# Nanobody substitutions against a nucleotidyltransferase domain protein

The target is a polymerase beta nucleotidyltransferase domain-containing protein from the Bacteroidota/Chlorobiota group.

Target sequence: MDAILKNKIRGFFKDKPVLKAYLFGSHANGTSAQNSDIDILVELDHSQPIGLKFVRMQLELEELLNSKVDLVTARSLSKYILPEVERKKELIYER

Starting nanobody, numbered sequentially along the chain: DVQLVESGGGLVQPGGSLRLSCAASESIFYSDLMAWYRQGPGEQRELVAVIDGDGNSVYADSVKGRFTISRDNAKNMVYLLMSNLRPEDTAVYYCNRYNAYPWGQGTQVTVSS

Modelled complex:
Amino acid sequence: MDAILKNKIRGFFKDKPVLKAYLFGSHANGTSAQNSDIDILVELDHSQPIGLKFVRMQLELEELLNSKVDLVTARSLSKYILPEVERKKELIYER
Amino acid sequence: DVQLVESGGGLVQPGGSLRLSCAASESIFYSDLMAWYRQGPGEQRELVAVIDGDGNSVYADSVKGRFTISRDNAKNMVYLLMSNLRPEDTAVYYCNRYNAYPWGQGTQVTVSS
Repeated sequence: MDAILKNKIRGFFKDKPVLKAYLFGSHANGTSAQNSDIDILVELDHSQPIGLKFVRMQLELEELLNSKVDLVTARSLSKYILPEVERKKELIYER
Repeated sequence: DVQLVESGGGLVQPGGSLRLSCAASESIFYSDLMAWYRQGPGEQRELVAVIDGDGNSVYADSVKGRFTISRDNAKNMVYLLMSNLRPEDTAVYYCNRYNAYPWGQGTQVTVSS
């Protein structure tokens, strides 16, 4: 992934309820993600309620990057793909 | 498992309007986030709108000001009112709980002159 793109993502998360963010490649999503250029796994700040803020983060990130973004948590990933994601993920942001 | 059935699609001219309906087989909980998605030809499924139990909503930028999501918890219904439709809105539209599976069959919306 482009270093400029990674810096945009890091800057985006600074004011969000996110503790860590990881990239995991479109290879984990294969051809099923051909219009989803960017897959991001986040660890949320659990002191804040989960709700529409998560949806807003995904939509805002798509606007920022001018690309389709798949914003997920470990809990939302299937148990069948989670091990591969955990093995291949790249930390890009940590609070 | 909750089953969700989409309806109300059809062929419409640019600038036209449609109302999509989503019927749930069992009660939609107040705490559930309900969403509409769409998938255009050769495209991945994308989020269109999300609504919470209080009626607060979030929209994709491409549909802001033109689409309105609503829900009727008593009837276990979710709706998408689409106005000022454009050819790029042509897609199969799906209703579901946000980030949930499985998906229904969807309802086709075609915007063409």

Every structure and binding outcome here is a computer prediction, with nothing measured in the lab.

## Across the binder's CDR loops

What happens with L to D at position 33 in CDR1, together with N to V at position 56 in CDR2? Predicted affinity is lower than for the starting nanobody, which remains the baseline, meaning the best design so far. Neither version settles into a reliable position on the target, so there are no contacts to explain the drop.

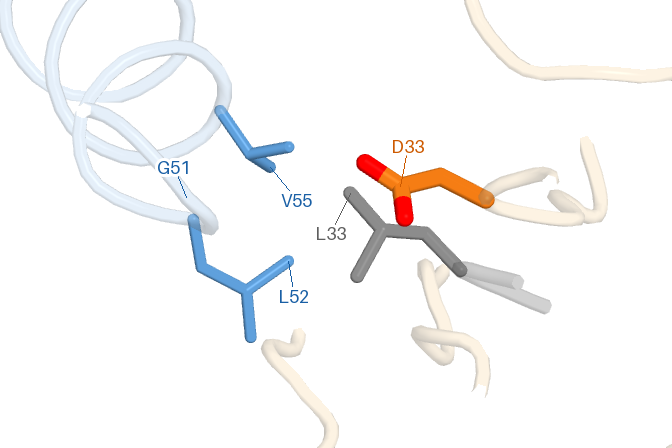
L to D at binder position 33 beside target G51, L52 and V55, with the old side chain gray, the new one orange and target residues blue. Here and below, any dashes link polar atoms that lie close in one sampled model; the description keeps to bonds found in a majority of the models.

How about V to W at position 50 and S to L at position 57, both in CDR2, plus Y to V at position 98 in CDR3? This step scores below the baseline. CDR2 gains hydrophobic bulk and CDR3 loses a ring, but the binding mode stays uncertain and the effects cannot be separated.

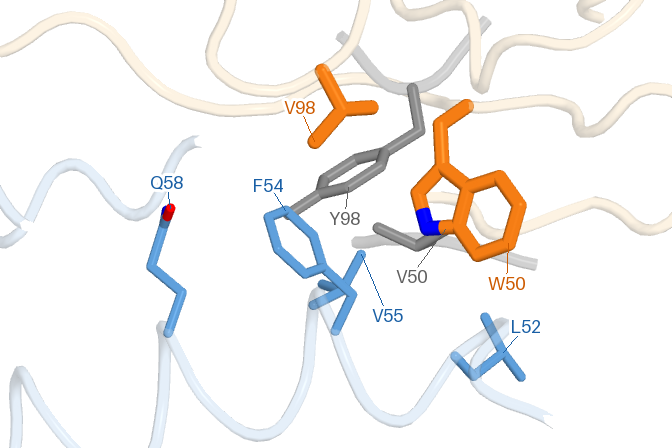
Y to V at binder position 98 and V to W at position 50, with target L52, F54, V55 and Q58.

What comes of D to N at position 52 in CDR2 with Y to L at position 98? The predicted effect is negative. One substitution removes a charge and the other an aromatic ring with its hydroxyl, and the model still cannot place the binder with confidence.

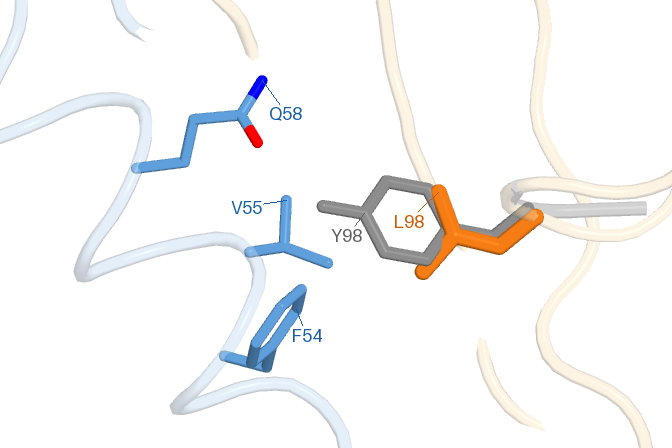
Y to L at binder position 98, with target F54, V55 and Q58.

And Y to G at position 98, alone? Predicted affinity is again lower. There is no dependable geometry to inspect, but a lone substitution is easier to read: the tyrosine seems to supply something that glycine cannot, whether contact surface or support for the loop.

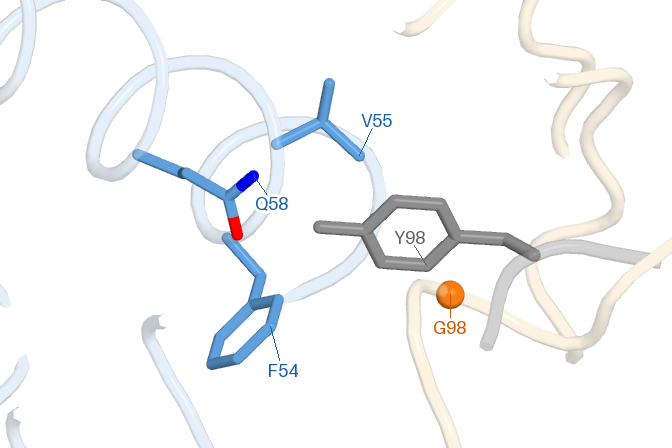
Y to G at binder position 98, with target F54, V55 and Q58.

## The CDR1 and CDR2 surface

What does L to P at position 33 do when paired with V to A at position 58 in CDR2? The pair scores about level with the baseline and is not kept. Proline restricts the backbone and alanine trims a side chain, but a tie between two poorly placed binders says little about either site.

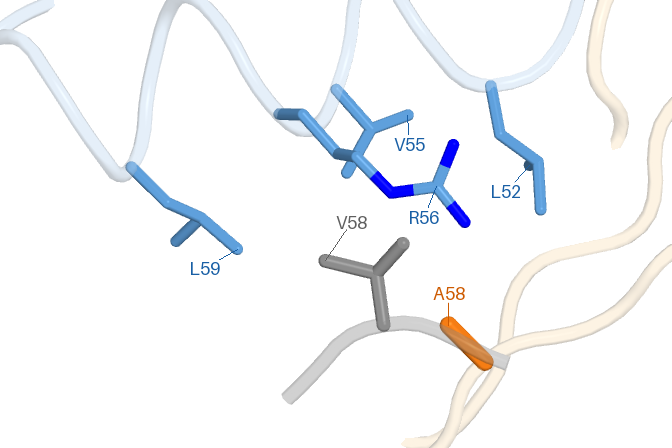
V to A at binder position 58, with target L52, V55, R56 and L59.

How does the binder respond to L to Q at position 33, D to W at position 52 and N to M at position 56? It scores below the baseline. CDR1 becomes more polar and CDR2 more hydrophobic, with no trustworthy interface to show which change matters.

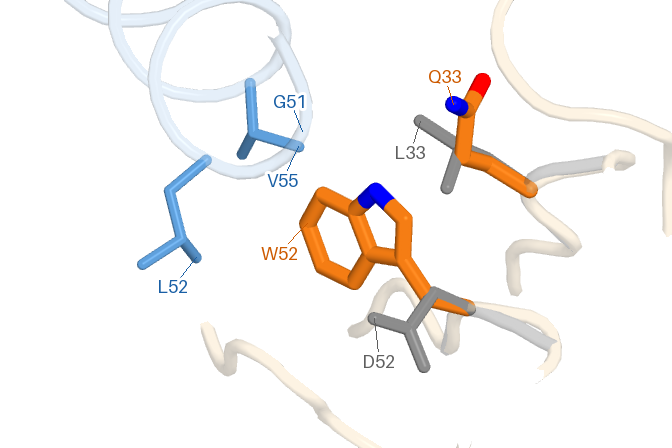
L to Q at binder position 33 and D to W at position 52, with target G51, L52 and V55 and the old binder laid onto the new pose.

What about L to D at position 33 by itself? Predicted affinity is essentially unchanged, and the placement remains unresolved. This suggests that the loss in the first step came from valine at binder position 56, or from the combination. The leucine stays.

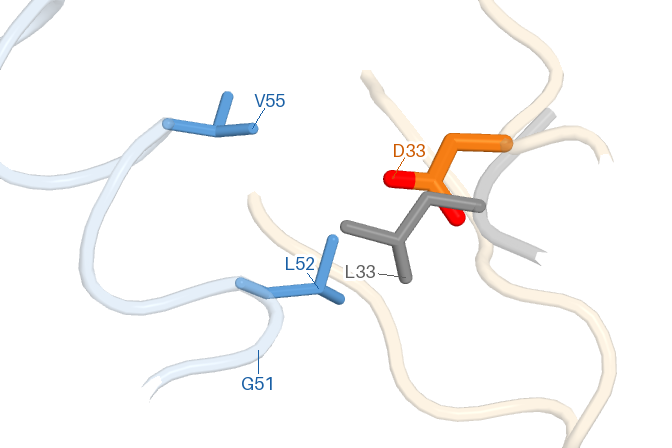
L to D at binder position 33, with target G51, L52 and V55.

Where do N to Y at position 56, Y to N at position 59 in CDR2 and Y to V at position 98 lead? Their predicted effect is negative, with no clear binding mode. Every variant so far that gives up binder Y98 has lost ground, although two other substitutions could contribute here.

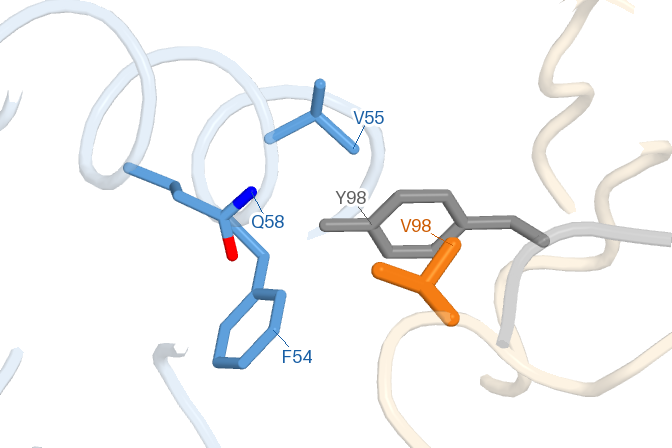
Y to V at binder position 98, with target F54, V55 and Q58.

What if L to A at position 33 comes with V to L at position 50? Predicted affinity falls. Both sites stay nonpolar, one shrinking and the other growing, but the modelled complex is too uncertain to support a steric explanation.

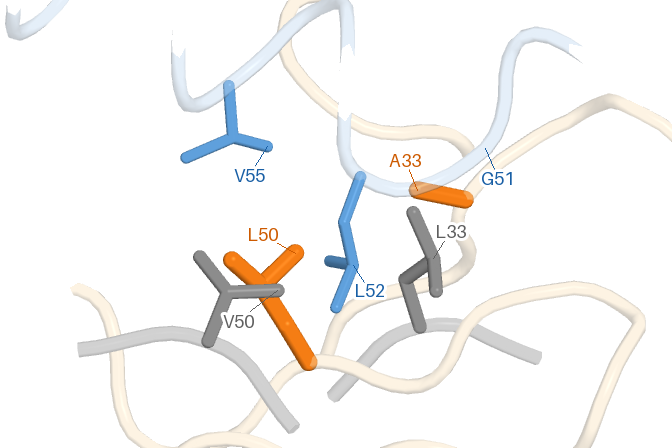
V to L at binder position 50 and L to A at position 33, with target G51, L52 and V55.

How do L to R at position 33, D to T at position 52 and Y to W at position 59 fare? Together they score below the baseline. The surface becomes more positively charged and gains a larger ring, while the binder still finds no convincing seat on the target.

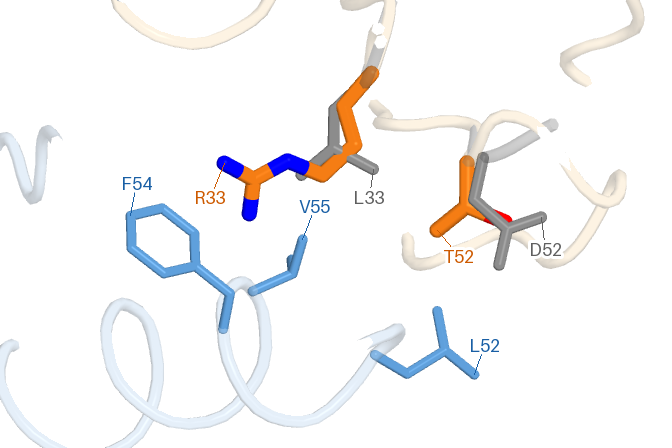
L to R at binder position 33 and D to T at position 52, with target L52, F54 and V55 and the old binder laid onto the new pose.

What is the effect of V to Q at position 50? Predicted affinity is lower, so the starting sequence is still the baseline. No reliable contacts are available, but the result hints that this site prefers a compact hydrophobic side chain to a longer polar one.

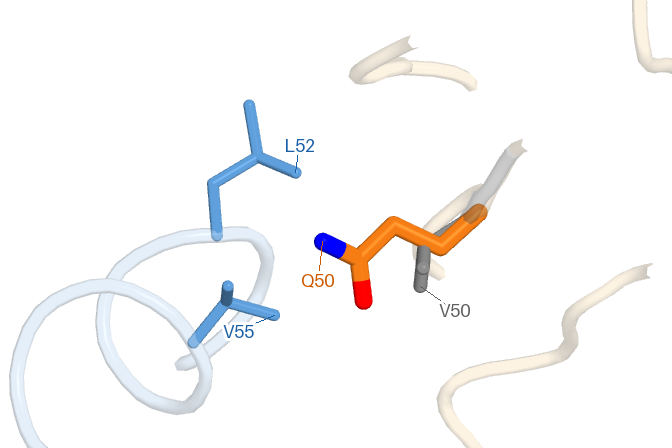
V to Q at binder position 50, with target L52 and V55 and the old binder laid onto the new pose.

## CDR3 and its neighbouring loops

What happens with Y to G at position 101 in CDR3? Predicted affinity is higher, and this variant becomes the baseline. The model now gives an interface that can be read, yet binder G101 makes no consistent contact with the target, so its contacts do not explain the gain. Removing the ring may clear an obstruction, or glycine's flexibility may let the loop take a more suitable shape.

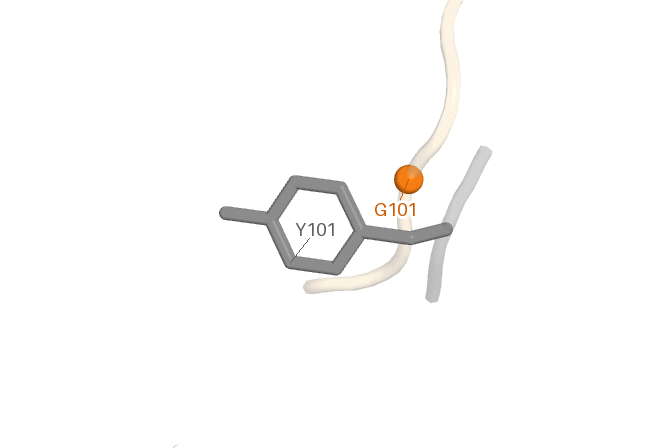
Y to G at binder position 101, with no target residue close enough to be drawn.

On that background, what do F to S at position 29 in CDR1, L to F at position 33 and Y to F at position 59 bring? The predicted effect is positive, and all three are carried forward. Binder L33 rested only against target L52, whereas F33 spreads across target G51, L52 and V55. A broad, flat ring suits such a nonpolar patch, where glycine leaves room for a close approach.

Binder position 29 has no lasting target contact with either residue, and binder position 59 only grazes target L59 before and after. That makes F33 the likeliest contributor, though this step does not isolate it.

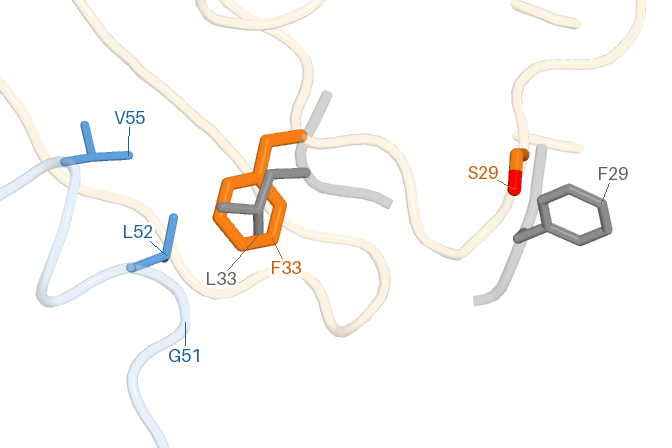
L to F at binder position 33 and F to S at position 29, with target G51, L52 and V55.

How do D to Y at position 52, V to H at position 58 and F to L at position 59 compare? They score far below the baseline, and the model can no longer place the binder reliably. In the baseline, binder D52 lies against target L52, and binder V58 nestles among the target's helical L52, V55 and L59. A larger, more polar histidine may fit that hydrophobic cluster poorly, and tyrosine may crowd its edge. Binder F59 had little contact to lose, but the blame cannot be assigned to any one substitution.

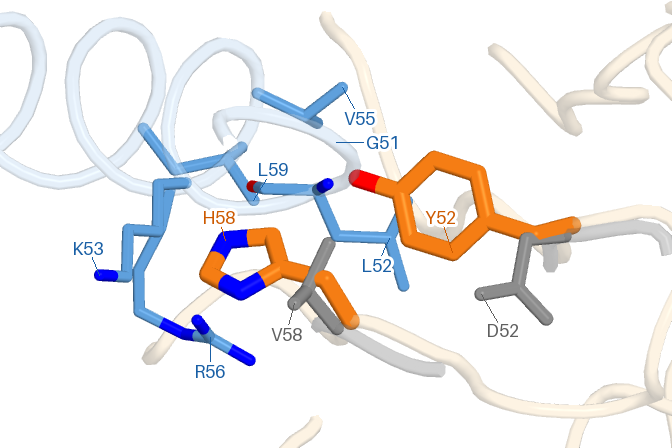
V to H at binder position 58 and D to Y at position 52, with target G51, L52, K53, V55, R56 and L59 and the variant laid onto the earlier design's pose.

What does Y to L at position 98 do as a single substitution? Predicted affinity is far lower. Binder Y98 sits against target F54, V55 and Q58 and forms a hydrogen bond with that glutamine, while leucine keeps only a glancing touch on V55. Binder F33 also loses its contact with target V55. The tyrosine appears to be an anchor that offers both a wide packing surface and a polar partner, and helps seat its neighbour too. It stays in place.

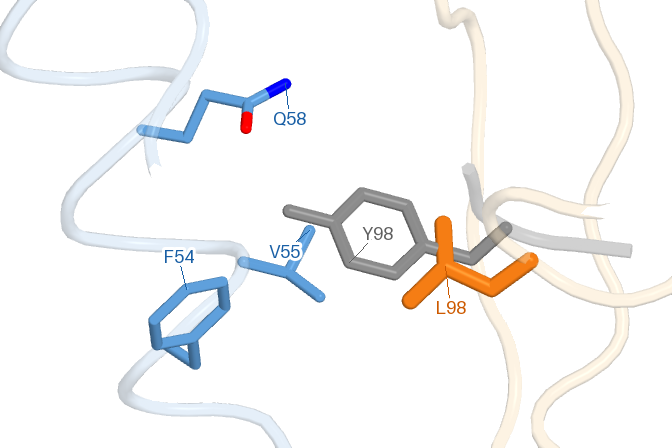
Y to L at binder position 98, with target F54, V55 and Q58.

What about F to Y at position 59, which restores the original residue? Predicted affinity holds about steady, and the baseline keeps F59. Either ring just brushes target L59, so the hydroxyl seems to matter little. This points to binder position 33 or 29 as the source of the earlier three-substitution gain.

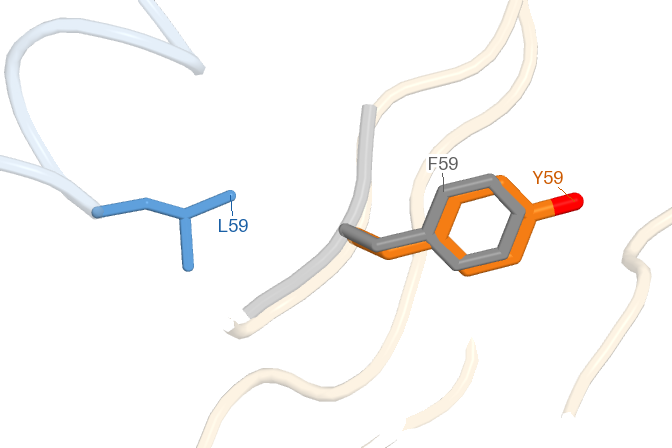
F to Y at binder position 59, with target L59.

What follows from N to D at position 56 with N to Q at position 99 in CDR3? The pair scores above the baseline and replaces it. Binder N99 made only marginal contact with target Q58 and L71, while Q99 forms a hydrogen bond to the backbone of L71, in a target strand. Glutamine carries the same amide on a side chain one carbon longer, which plausibly supplies the reach. Binder position 56 skims target L52 with either residue. The new bond is the more visible explanation, but the added charge could also play a part.

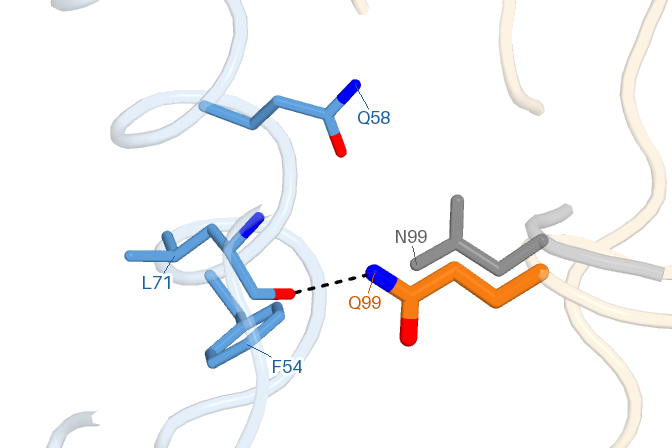
N to Q at binder position 99, with target F54, Q58 and L71.

What happens with F to I at position 33, V to S at position 50 and Y to M at position 98? The predicted effect is strongly negative, and the binding mode becomes uncertain. In the baseline, all three binder residues press against target V55. The substitutions remove two aromatic rings and the hydroxyl suited to bonding with target Q58, and put a small polar residue in a hydrophobic spot. Losing Y98 was costly on its own, so the share of the other two is unknown. None is kept.

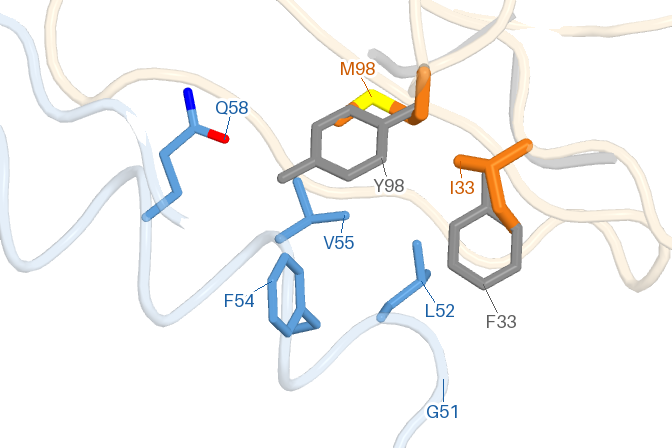
Y to M at binder position 98 and F to I at position 33, with target G51, L52, F54, V55 and Q58 and the variant laid onto the earlier design's pose.

## What the target wants from a binder

The best design carries S29, F33, D56, F59, Q99 and G101. Its predicted affinity is far higher than the starting nanobody's, and the modelled interface is moderately confident.

Final sequence: DVQLVESGGGLVQPGGSLRLSCAASESISYSDFMAWYRQGPGEQRELVAVIDGDGDSVFADSVKGRFTISRDNAKNMVYLLMSNLRPEDTAVYYCNRYQAGPWGQGTQVTVSS

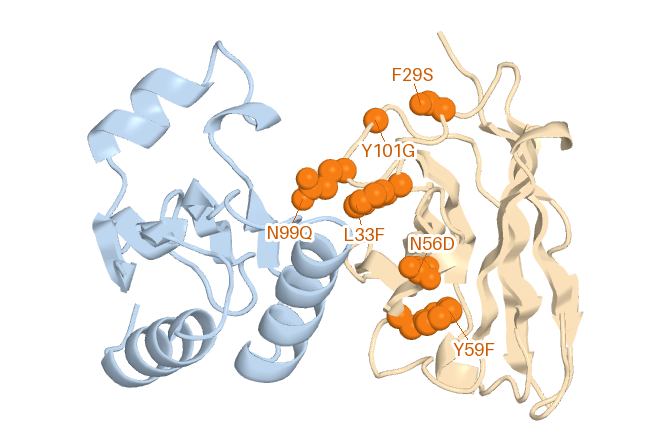
The whole final complex, with the target pale blue, the binder pale orange and side chains that differ from the start shown as orange spheres.

The predictions favor covering the target's hydrophobic helical surface at L52, F54, V55 and L59. Tyrosine at binder position 98 has the clearest support, combining ring contacts with a hydrogen bond to target Q58. Phenylalanine at binder position 33 covers target G51, L52 and V55. Compact valines fill in alongside, with binder V50 on target V55 and binder V58 against target L52, V55, R56 and L59. Binder D52 also meets target L52.

Around that core, the predictions favor glutamine at binder position 99, reaching the target's L71 backbone, and glycine over tyrosine at binder position 101. Binder position 59 accepts F or Y.

The framework takes part too, although no step tests it. Binder L47 rests on target L59, binder Q44 hydrogen-bonds to target D37 and leans on target K68, and binder R45 makes a backbone hydrogen bond with that lysine. Binder D61 lies against target E63, a pairing of like charges that may be unfavorable.

The main thing the predictions argue against is replacing binder Y98. They also disfavor a polar residue at binder position 50 and, on evidence from combined substitutions only, bulky rings at binder positions 52 and 58 or giving up the ring at position 33.